# Antibody mutations against a Zobellviridae coil containing protein

Target, the coil containing protein from unclassified Zobellviridae: MSTVYILNRTRLIGENLEMHTRSTQAVCTELDIAHREMMERVADEIGRLARKGAREIYTTPLASNGNGIVIHYDDDEGVPMECYYQISTRELISE

Starting antibody Fv, numbered sequentially along each chain: VH: QVQLQESGPGLVKPSETLSLTCAVSGHSVSSVPWWGWIRQPPGRGLEWIGSIFLGEFTDTNPSLKSRATISVDTSKNQFSLKLNSVTAADTAVYYCARYLGSRSAVDYWGQGTLVTVSS VL: DIQLTQSPSFLSASVGDRVTIICRASQGIRNFLAWYQQKPGKAPKLLIYAAKKLQSGVPSRFSGSGSGTEFTLTISSLQPEDFATYYCQQSYNWPLTFGQGTKVEIK

This is the structural model for those sequences.
Amino acid sequence: MSTVYILNRTRLIGENLEMHTRSTQAVCTELDIAHREMMERVADEIGRLARKGAREIYTTPLASNGNGIVIHYDDDEGVPMECYYQISTRELISE
Amino acid sequence: QVQLQESGPGLVKPSETLSLTCAVSGHSVSSVPWWGWIRQPPGRGLEWIGSIFLGEFTDTNPSLKSRATISVDTSKNQFSLKLNSVTAADTAVYYCARYLGSRSAVDYWGQGTLVTVSS
Amino acid sequence: DIQLTQSPSFLSASVGDRVTIICRASQGIRNFLAWYQQKPGKAPKLLIYAAKKLQSGVPSRFSGSGSGTEFTLTISSLQPEDFATYYCQQSYNWPLTFGQGTKVEIK
């Protein structure tokens, strides 16, 4: 058995930030790799949001352990939005 | 309407484990990303204990030195706190909480339950 | 950890007075600040979130202002039911932290 690290993205949408969608972005064999994947995808998402007219884009930590980031922004209509990136741990059964 | 209700023993002996459950009604525990626990020692201020995100990740106050564990039972629409190795300093009113997104204001509090740690 | 310091810790005021409570953060927290009211023997109640947004069902005499490191809660005309302790709370970074509280007595 070995440990894997799963990078997930969760979007809170709508005016009250009550709706969300979640998708797996990467599955990594080491935590350092998962952190690198997270930072790269956060940077890519910020760039994408800016190109779509998002304003007031910034990040905050999702948790004290460094395994998550929240992207905050206003969309092109001024609606506040949040996009969460988080790393979860699973046990891989390979043999 | 959302309601949160704490339950568990009101008296816990030193070195034992404090266990509390929060029953959630009027809302699914799985439909909101953030749940957590906050405590208030008698006559003192409020202290964040920890939170659970999407039923998967917990983060706890470093001041509790990894003694706190938070879990969710979606089939019972409940979430729970275990605090190991308690001392008199853990005597407090314990509140369960629902958070508004990452801006983490607590919009619903349980009524609170006093847990006394005493011999 | 982000420290929140409230001032004053205690105040006494008459019905109808304008009351202002200040919360200062040890570092910038943007608008990630909430205000709670707590009456004796009761759970806290959310008044203001995102520094200045009024929670549903909260009377309009309550307002919040500020950003960054200094925030205020204002009660424009104090009512007898406003006797309580008020707490600020930040959610910019973990761990979540609370101010020490401001006890308001009606006189």

All structures and effects on binding here are a model's predictions, not measurements.

1. What follows from three VH mutations, S to D at position 31 (CDR-H1), T to V at position 58 (CDR-H2) and A to P at position 105 (CDR-H3), when only S31 reaches the target, grazing its E18 and H20? Predicted binding is greatly improved, and this mutant becomes the baseline. The pose shifts: VH D31 brushes target H20 and R22, while VH V32, L54 and E56 gain contacts with target H20, Q86 and S88, respectively. The repositioning may explain the gain, but no single mutation can be credited.

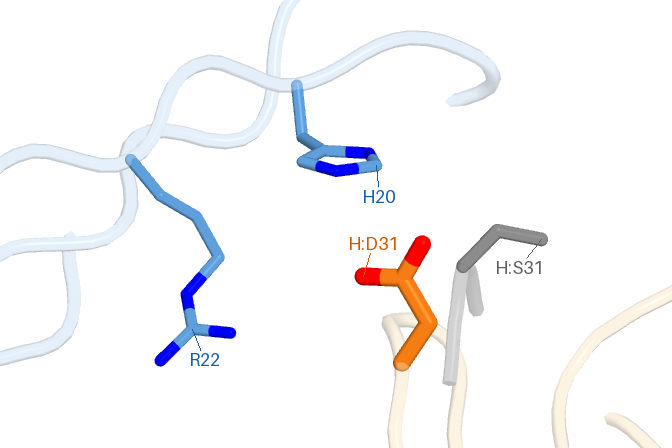
VH S to D at position 31 near target H20 and R22 (blue), with the old side chain (gray) overlaid on the new pose and the new one in orange. Each close-up shows one of several predicted models, with close polar atoms joined by dashes; the text goes by what most predictions agree on, which may be fewer bonds.

2. VH D31 grazes target H20 and R22; in CDR-H3, R103 hydrogen-bonds to target Y58, H72 and E82, and S104 brushes target L17. How do D to E at position 31, R to S at position 103 and S to I at position 104 fare? They are computed to be strongly unfavorable. VH E31 loses contact, S103 bonds to target H72 and E82, and VH I104 skims target P80. These contacts do not single out a cause.

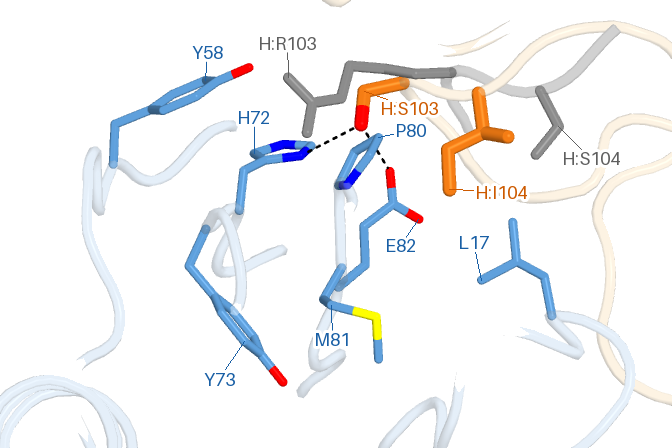
VH R to S at position 103 and S to I at position 104, near target H72, P80 and E82.

3. In CDR-H2, F53 rests on target L62 and Y84 and VH D59 grazes target A63 and S64, while VL R30 (CDR-L1) pairs with target D74. What about VH F to M at position 53 and D to S at position 59, with VL R to K at position 30? Predicted binding is reduced. VH M53 and VL K30 keep the same partners and VH S59 makes only light contact, leaving the loss unexplained.

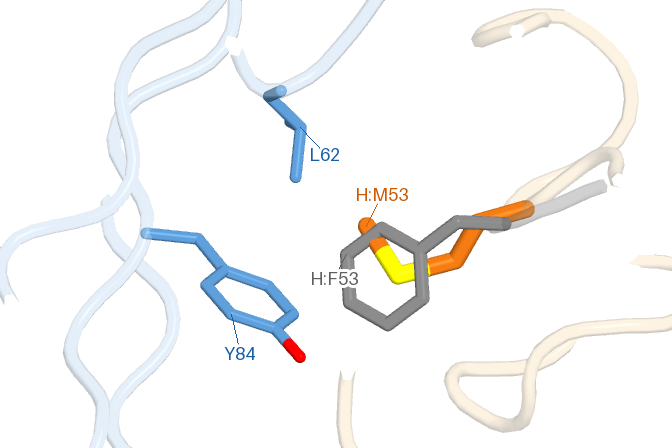
VH F to M at position 53, beside target L62 and Y84.

4. VH S102 (CDR-H3) bonds to target E82 and Y84 through its backbone, and to E82 through its hydroxyl. What does S to M at position 102 do? It improves predicted binding and is carried forward. Methionine keeps the backbone bonds and lies against target V70, H72 and Y84, suggesting that covering this strand surface is worth more than the hydroxyl's bond.

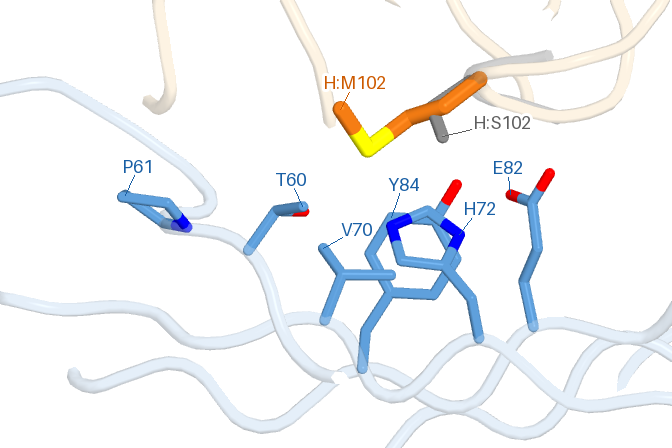
VH S to M at position 102, among target V70, H72, E82 and Y84.

5. Neither VH P33 (CDR-H1) nor VL W94 (CDR-L3) steadily touches the target. What comes of P to A at position 33 with W to Y at position 94? This mutant is more likely to bind, by the model, and becomes the baseline. Neither new residue makes steady contact, but VH V32 now meets target T10 and R22, while VH M102 stops resting on target Y84. The benefit is probably indirect, perhaps through loop shape.

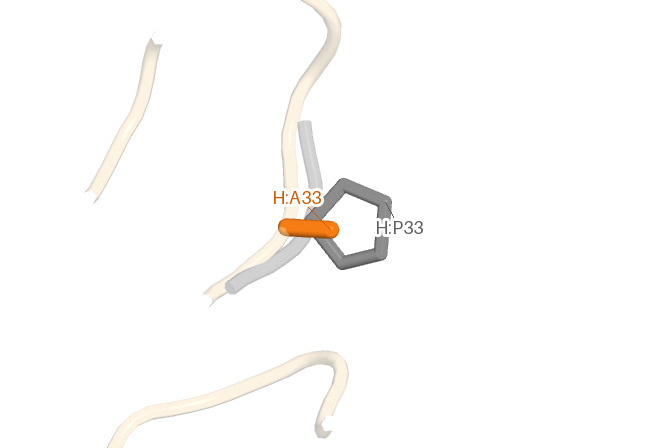
VH P to A at position 33, with no target residue close enough to draw.

6. VH W34 (CDR-H1) lies against target L62 and Y84 and bonds to the latter, VH R103 engages target Y58, H72 and E82, and VL N93 (CDR-L3) skims target Y58 and T60. What happens with VH W to Y at position 34 and R to G at position 103, plus VL N to S at position 93? Predicted binding falls sharply. VH Y34 keeps only packing with target Y84, VH G103 keeps only its backbone bond, and VL S93 loses contact. Losing tryptophan's contacts may contribute, though this mutant cannot isolate that.

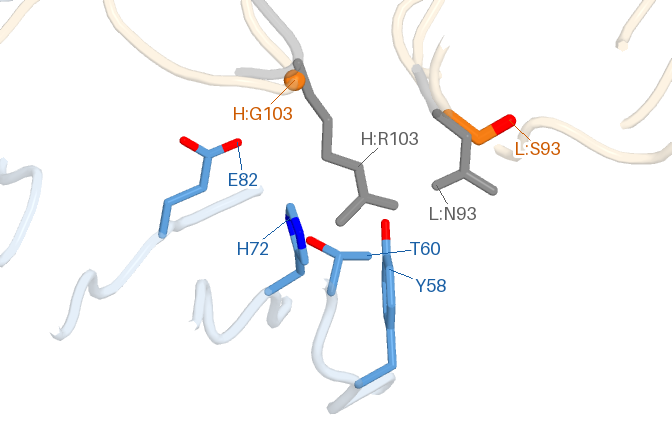
VH R to G at position 103 and VL N to S at position 93, near target Y58, T60, H72 and E82.

7. What if VH W34, with its contacts to target L62 and Y84, changes alone, W to K at position 34? The mutant is computed to be far less likely to bind. Lysine still lies against target Y84 but loses the hydrogen bond and target L62. Tryptophan's broad ring with its NH donor probably suits this patch.

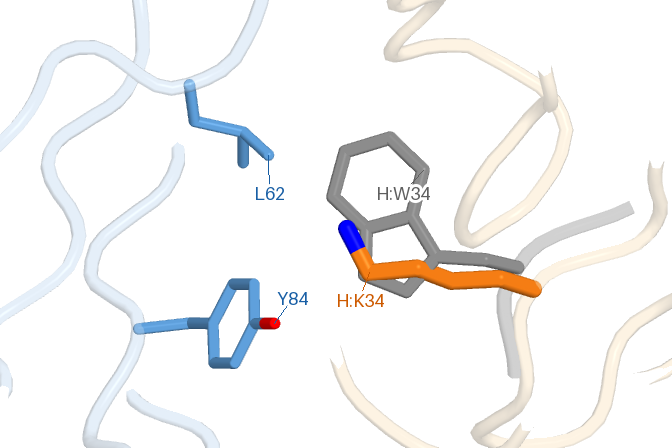
VH W to K at position 34, beside target L62 and Y84.

8. In CDR-H2, E56 bonds to target S88 and R90, and VH F57 covers target L62, A63, Q86 and I87; VH M102 rests on target H72. How do E to D at position 56, F to I at position 57 and M to S at position 102 fare? Predicted binding is greatly reduced. VH D56 loses the hydrogen bond and salt bridge, I57 keeps only target L62 and A63, and VH S102 trades packing for a bond to target E82. These smaller side chains probably lack reach.

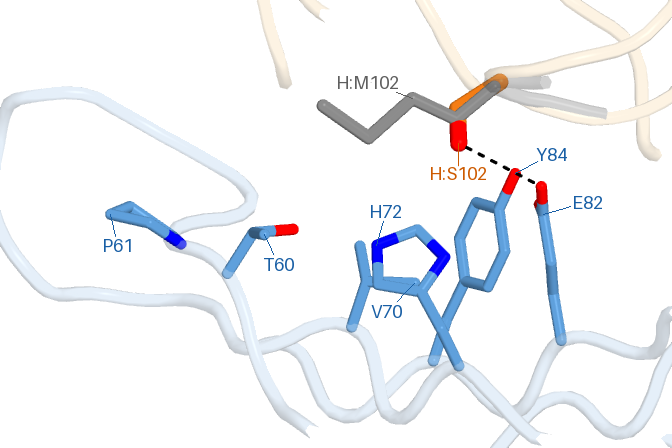
VH M to S at position 102, near target H72, E82 and Y84.

9. VL K53 (CDR-L2) forms a salt bridge with target E15. What does K to H at position 53 do? Predicted binding is essentially unchanged, and the baseline stays. Histidine makes no steady contact, so the bridge appears to add little.

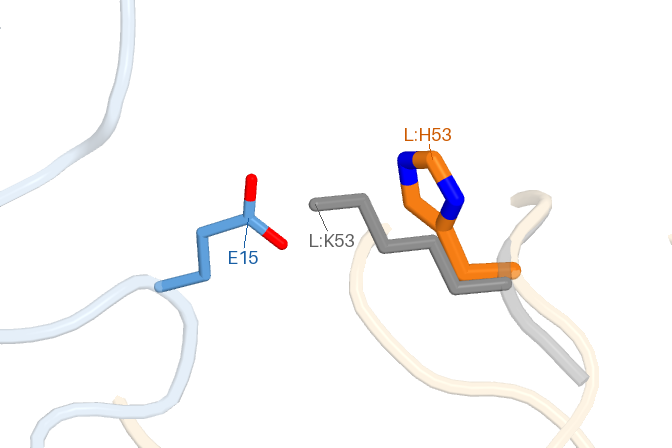
VL K to H at position 53, with target E15.

10. VH R103 lies against and bonds to target Y58 and H72, while its backbone bonds to target E82. What does R to S at position 103 do alone? The model finds about the same binding, so arginine stays. Serine keeps the backbone bond and adds a side-chain bond to target E82, which may compensate. The drop in mutant 2 therefore probably involves its other mutations.

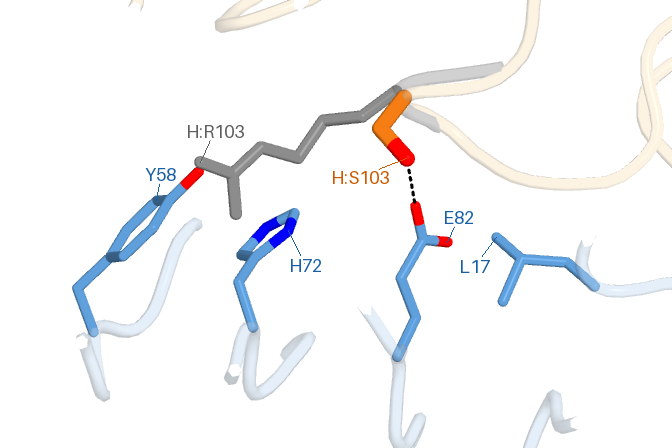
VH R to S at position 103, near target Y58, H72 and E82.

11. VH F57 covers the patch around target L62 and I87, VH D59 bonds to the target A63 backbone, and VH L100 (CDR-H3) touches target E18. What follows from F to Y at position 57, D to E at position 59 and L to G at position 100? The combination is computed to be unfavorable. VH Y57 and E59 both bond to the target backbone, but VH G100 makes only glancing contacts and VH E56 loses target S88. Lost packing may outweigh the new bonds.

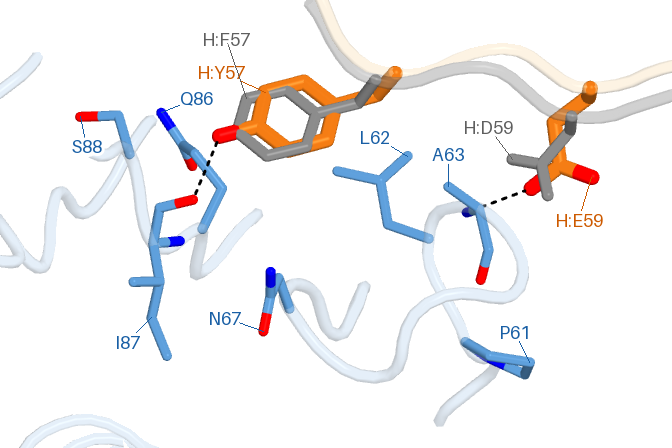
VH F to Y at position 57 and D to E at position 59, near target L62, A63, Q86 and I87.

12. VH F53 and F57 share target L62, the former also touching target Y84 and the latter target A63, Q86 and I87. What about F to L at position 53 with F to Q at position 57? This mutant is less likely to bind, by the model. VH L53 keeps its partners, but Q57 loses target A63 and I87. The aromatic rings may cover this surface more fully.

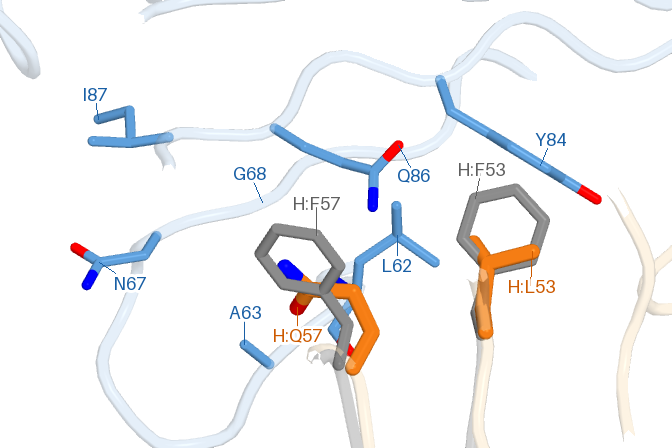
VH F to L at position 53 and F to Q at position 57, near target L62, Y84 and Q86.

13. VH L54 (CDR-H2) leans on target R22 and Q86, and VH R103 contacts target Y58, H72 and E82. How do L to I at position 54 and R to E at position 103 fare? Predicted binding drops steeply. The model cannot place the antibody reliably, so the new contacts are unknown. Repulsion from target E82 is one possibility, and a poor fit of isoleucine another.

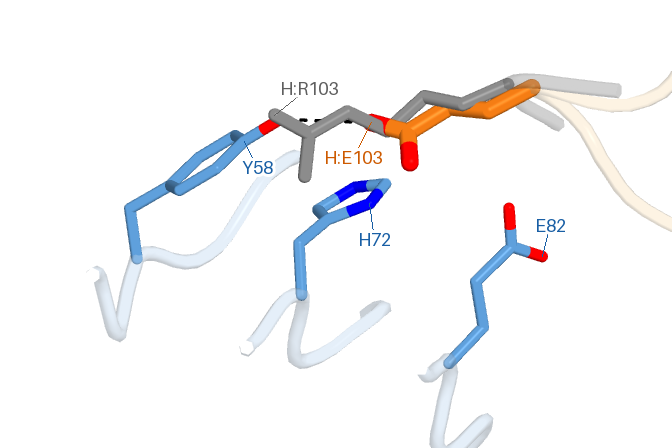
VH R to E at position 103, with target Y58, H72 and E82.

14. VH G101 (CDR-H3) lightly touches target L12, L17, E82 and Y84. What comes of G to S at position 101? It is computed to be highly unfavorable, although serine gains a hydrogen bond to target E82. The contacts do not explain this; the loop may need glycine's small size or backbone freedom.

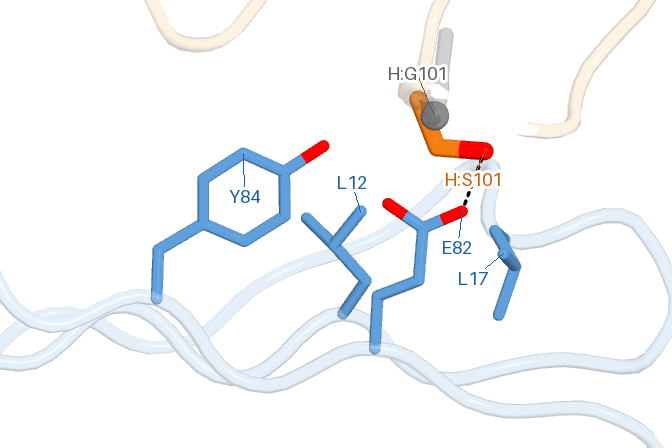
VH G to S at position 101, among target L12, L17, E82 and Y84.

15. VH R103 bonds to target Y58, H72 and E82, and the backbone of VL Y92 (CDR-L3) bonds to target Y58. What happens with R to H at position 103 and Y to F at position 92? Predicted binding holds about level, and neither is kept. VL F92 only grazes target Y58, while VH H103 preserves arginine's bonding partners, which may explain the tolerance.

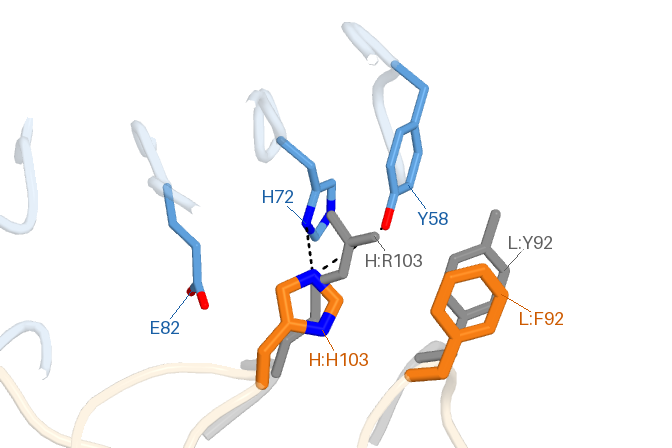
VH R to H at position 103 and VL Y to F at position 92, near target Y58, H72 and E82.

16. What does VH R to T at position 103 do, given arginine's contacts with target Y58, H72 and E82? It leaves predicted binding about the same and the baseline in place. Like serine, threonine bonds to target E82 through both backbone and side chain, again suggesting that arginine is replaceable.

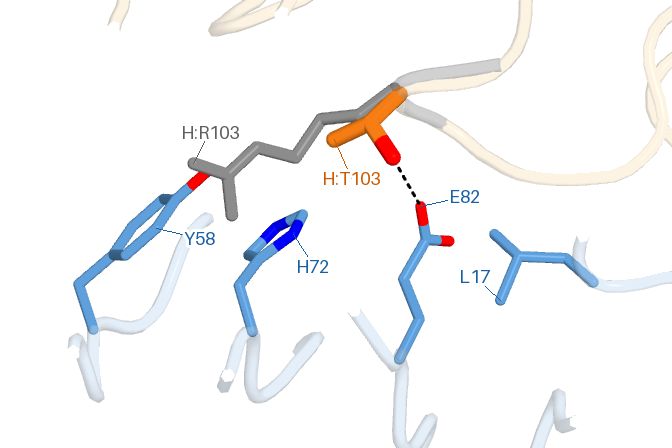
VH R to T at position 103, near target Y58, H72 and E82.

17. Framework residue VL Y49 rests on and hydrogen-bonds to target N16. How does Y to H at position 49 fare? It is computed to be roughly neutral and is not adopted. Histidine merely brushes target N16, and VH R103 loses its bonds to target Y58 and H72, so these interactions seem dispensable.

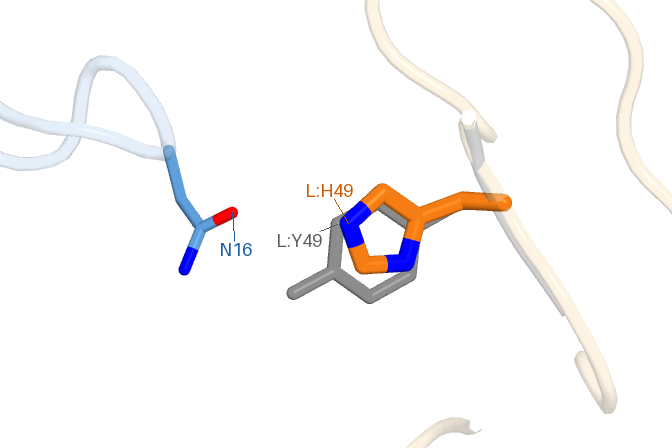
VL Y to H at position 49, beside target N16.

The best design overall is mutant 5, with a confidently modelled interface and predicted binding far above the start. It carries the new residues VH D31, A33, V58, M102 and P105, and VL Y94.

Final design: VH: QVQLQESGPGLVKPSETLSLTCAVSGHSVSDVAWWGWIRQPPGRGLEWIGSIFLGEFVDTNPSLKSRATISVDTSKNQFSLKLNSVTAADTAVYYCARYLGMRSPVDYWGQGTLVTVSS VL: DIQLTQSPSFLSASVGDRVTIICRASQGIRNFLAWYQQKPGKAPKLLIYAAKKLQSGVPSRFSGSGSGTEFTLTISSLQPEDFATYYCQQSYNYPLTFGQGTKVEIK

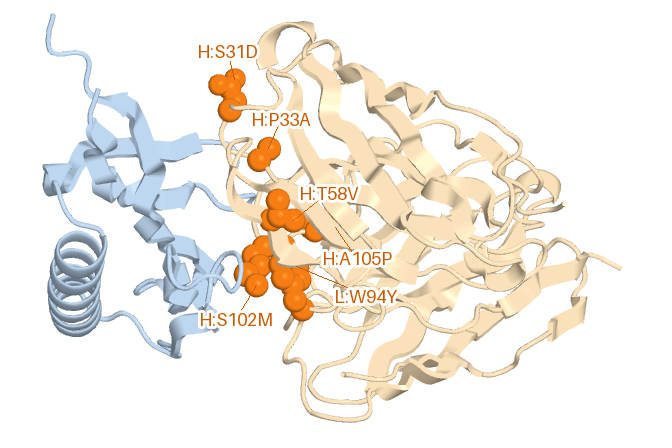
The final complex, with the target pale blue, the antibody pale orange and side chains that differ from the start as orange spheres.

The predictions favor aromatic cover around target L62 and Y84: tryptophan at VH 34 and, on evidence from combined mutations only, phenylalanine at VH 53 and 57. In CDR-H3 they favor glycine at 101 and methionine at 102, with the loop backbone bonded to target E82 and Y84. VH L54 against target R22 and Q86, and VH E56 reaching target S88 and R90, also look worth keeping, though neither is tested alone.

VH 103 accepts arginine, serine, threonine or histidine, and VL 49 and 53 each tolerate histidine. The predictions argue against replacing VH W34, adding a side chain at VH 101 and, less certainly, shrinking the CDR-H2 side chains or placing an acid beside target E82.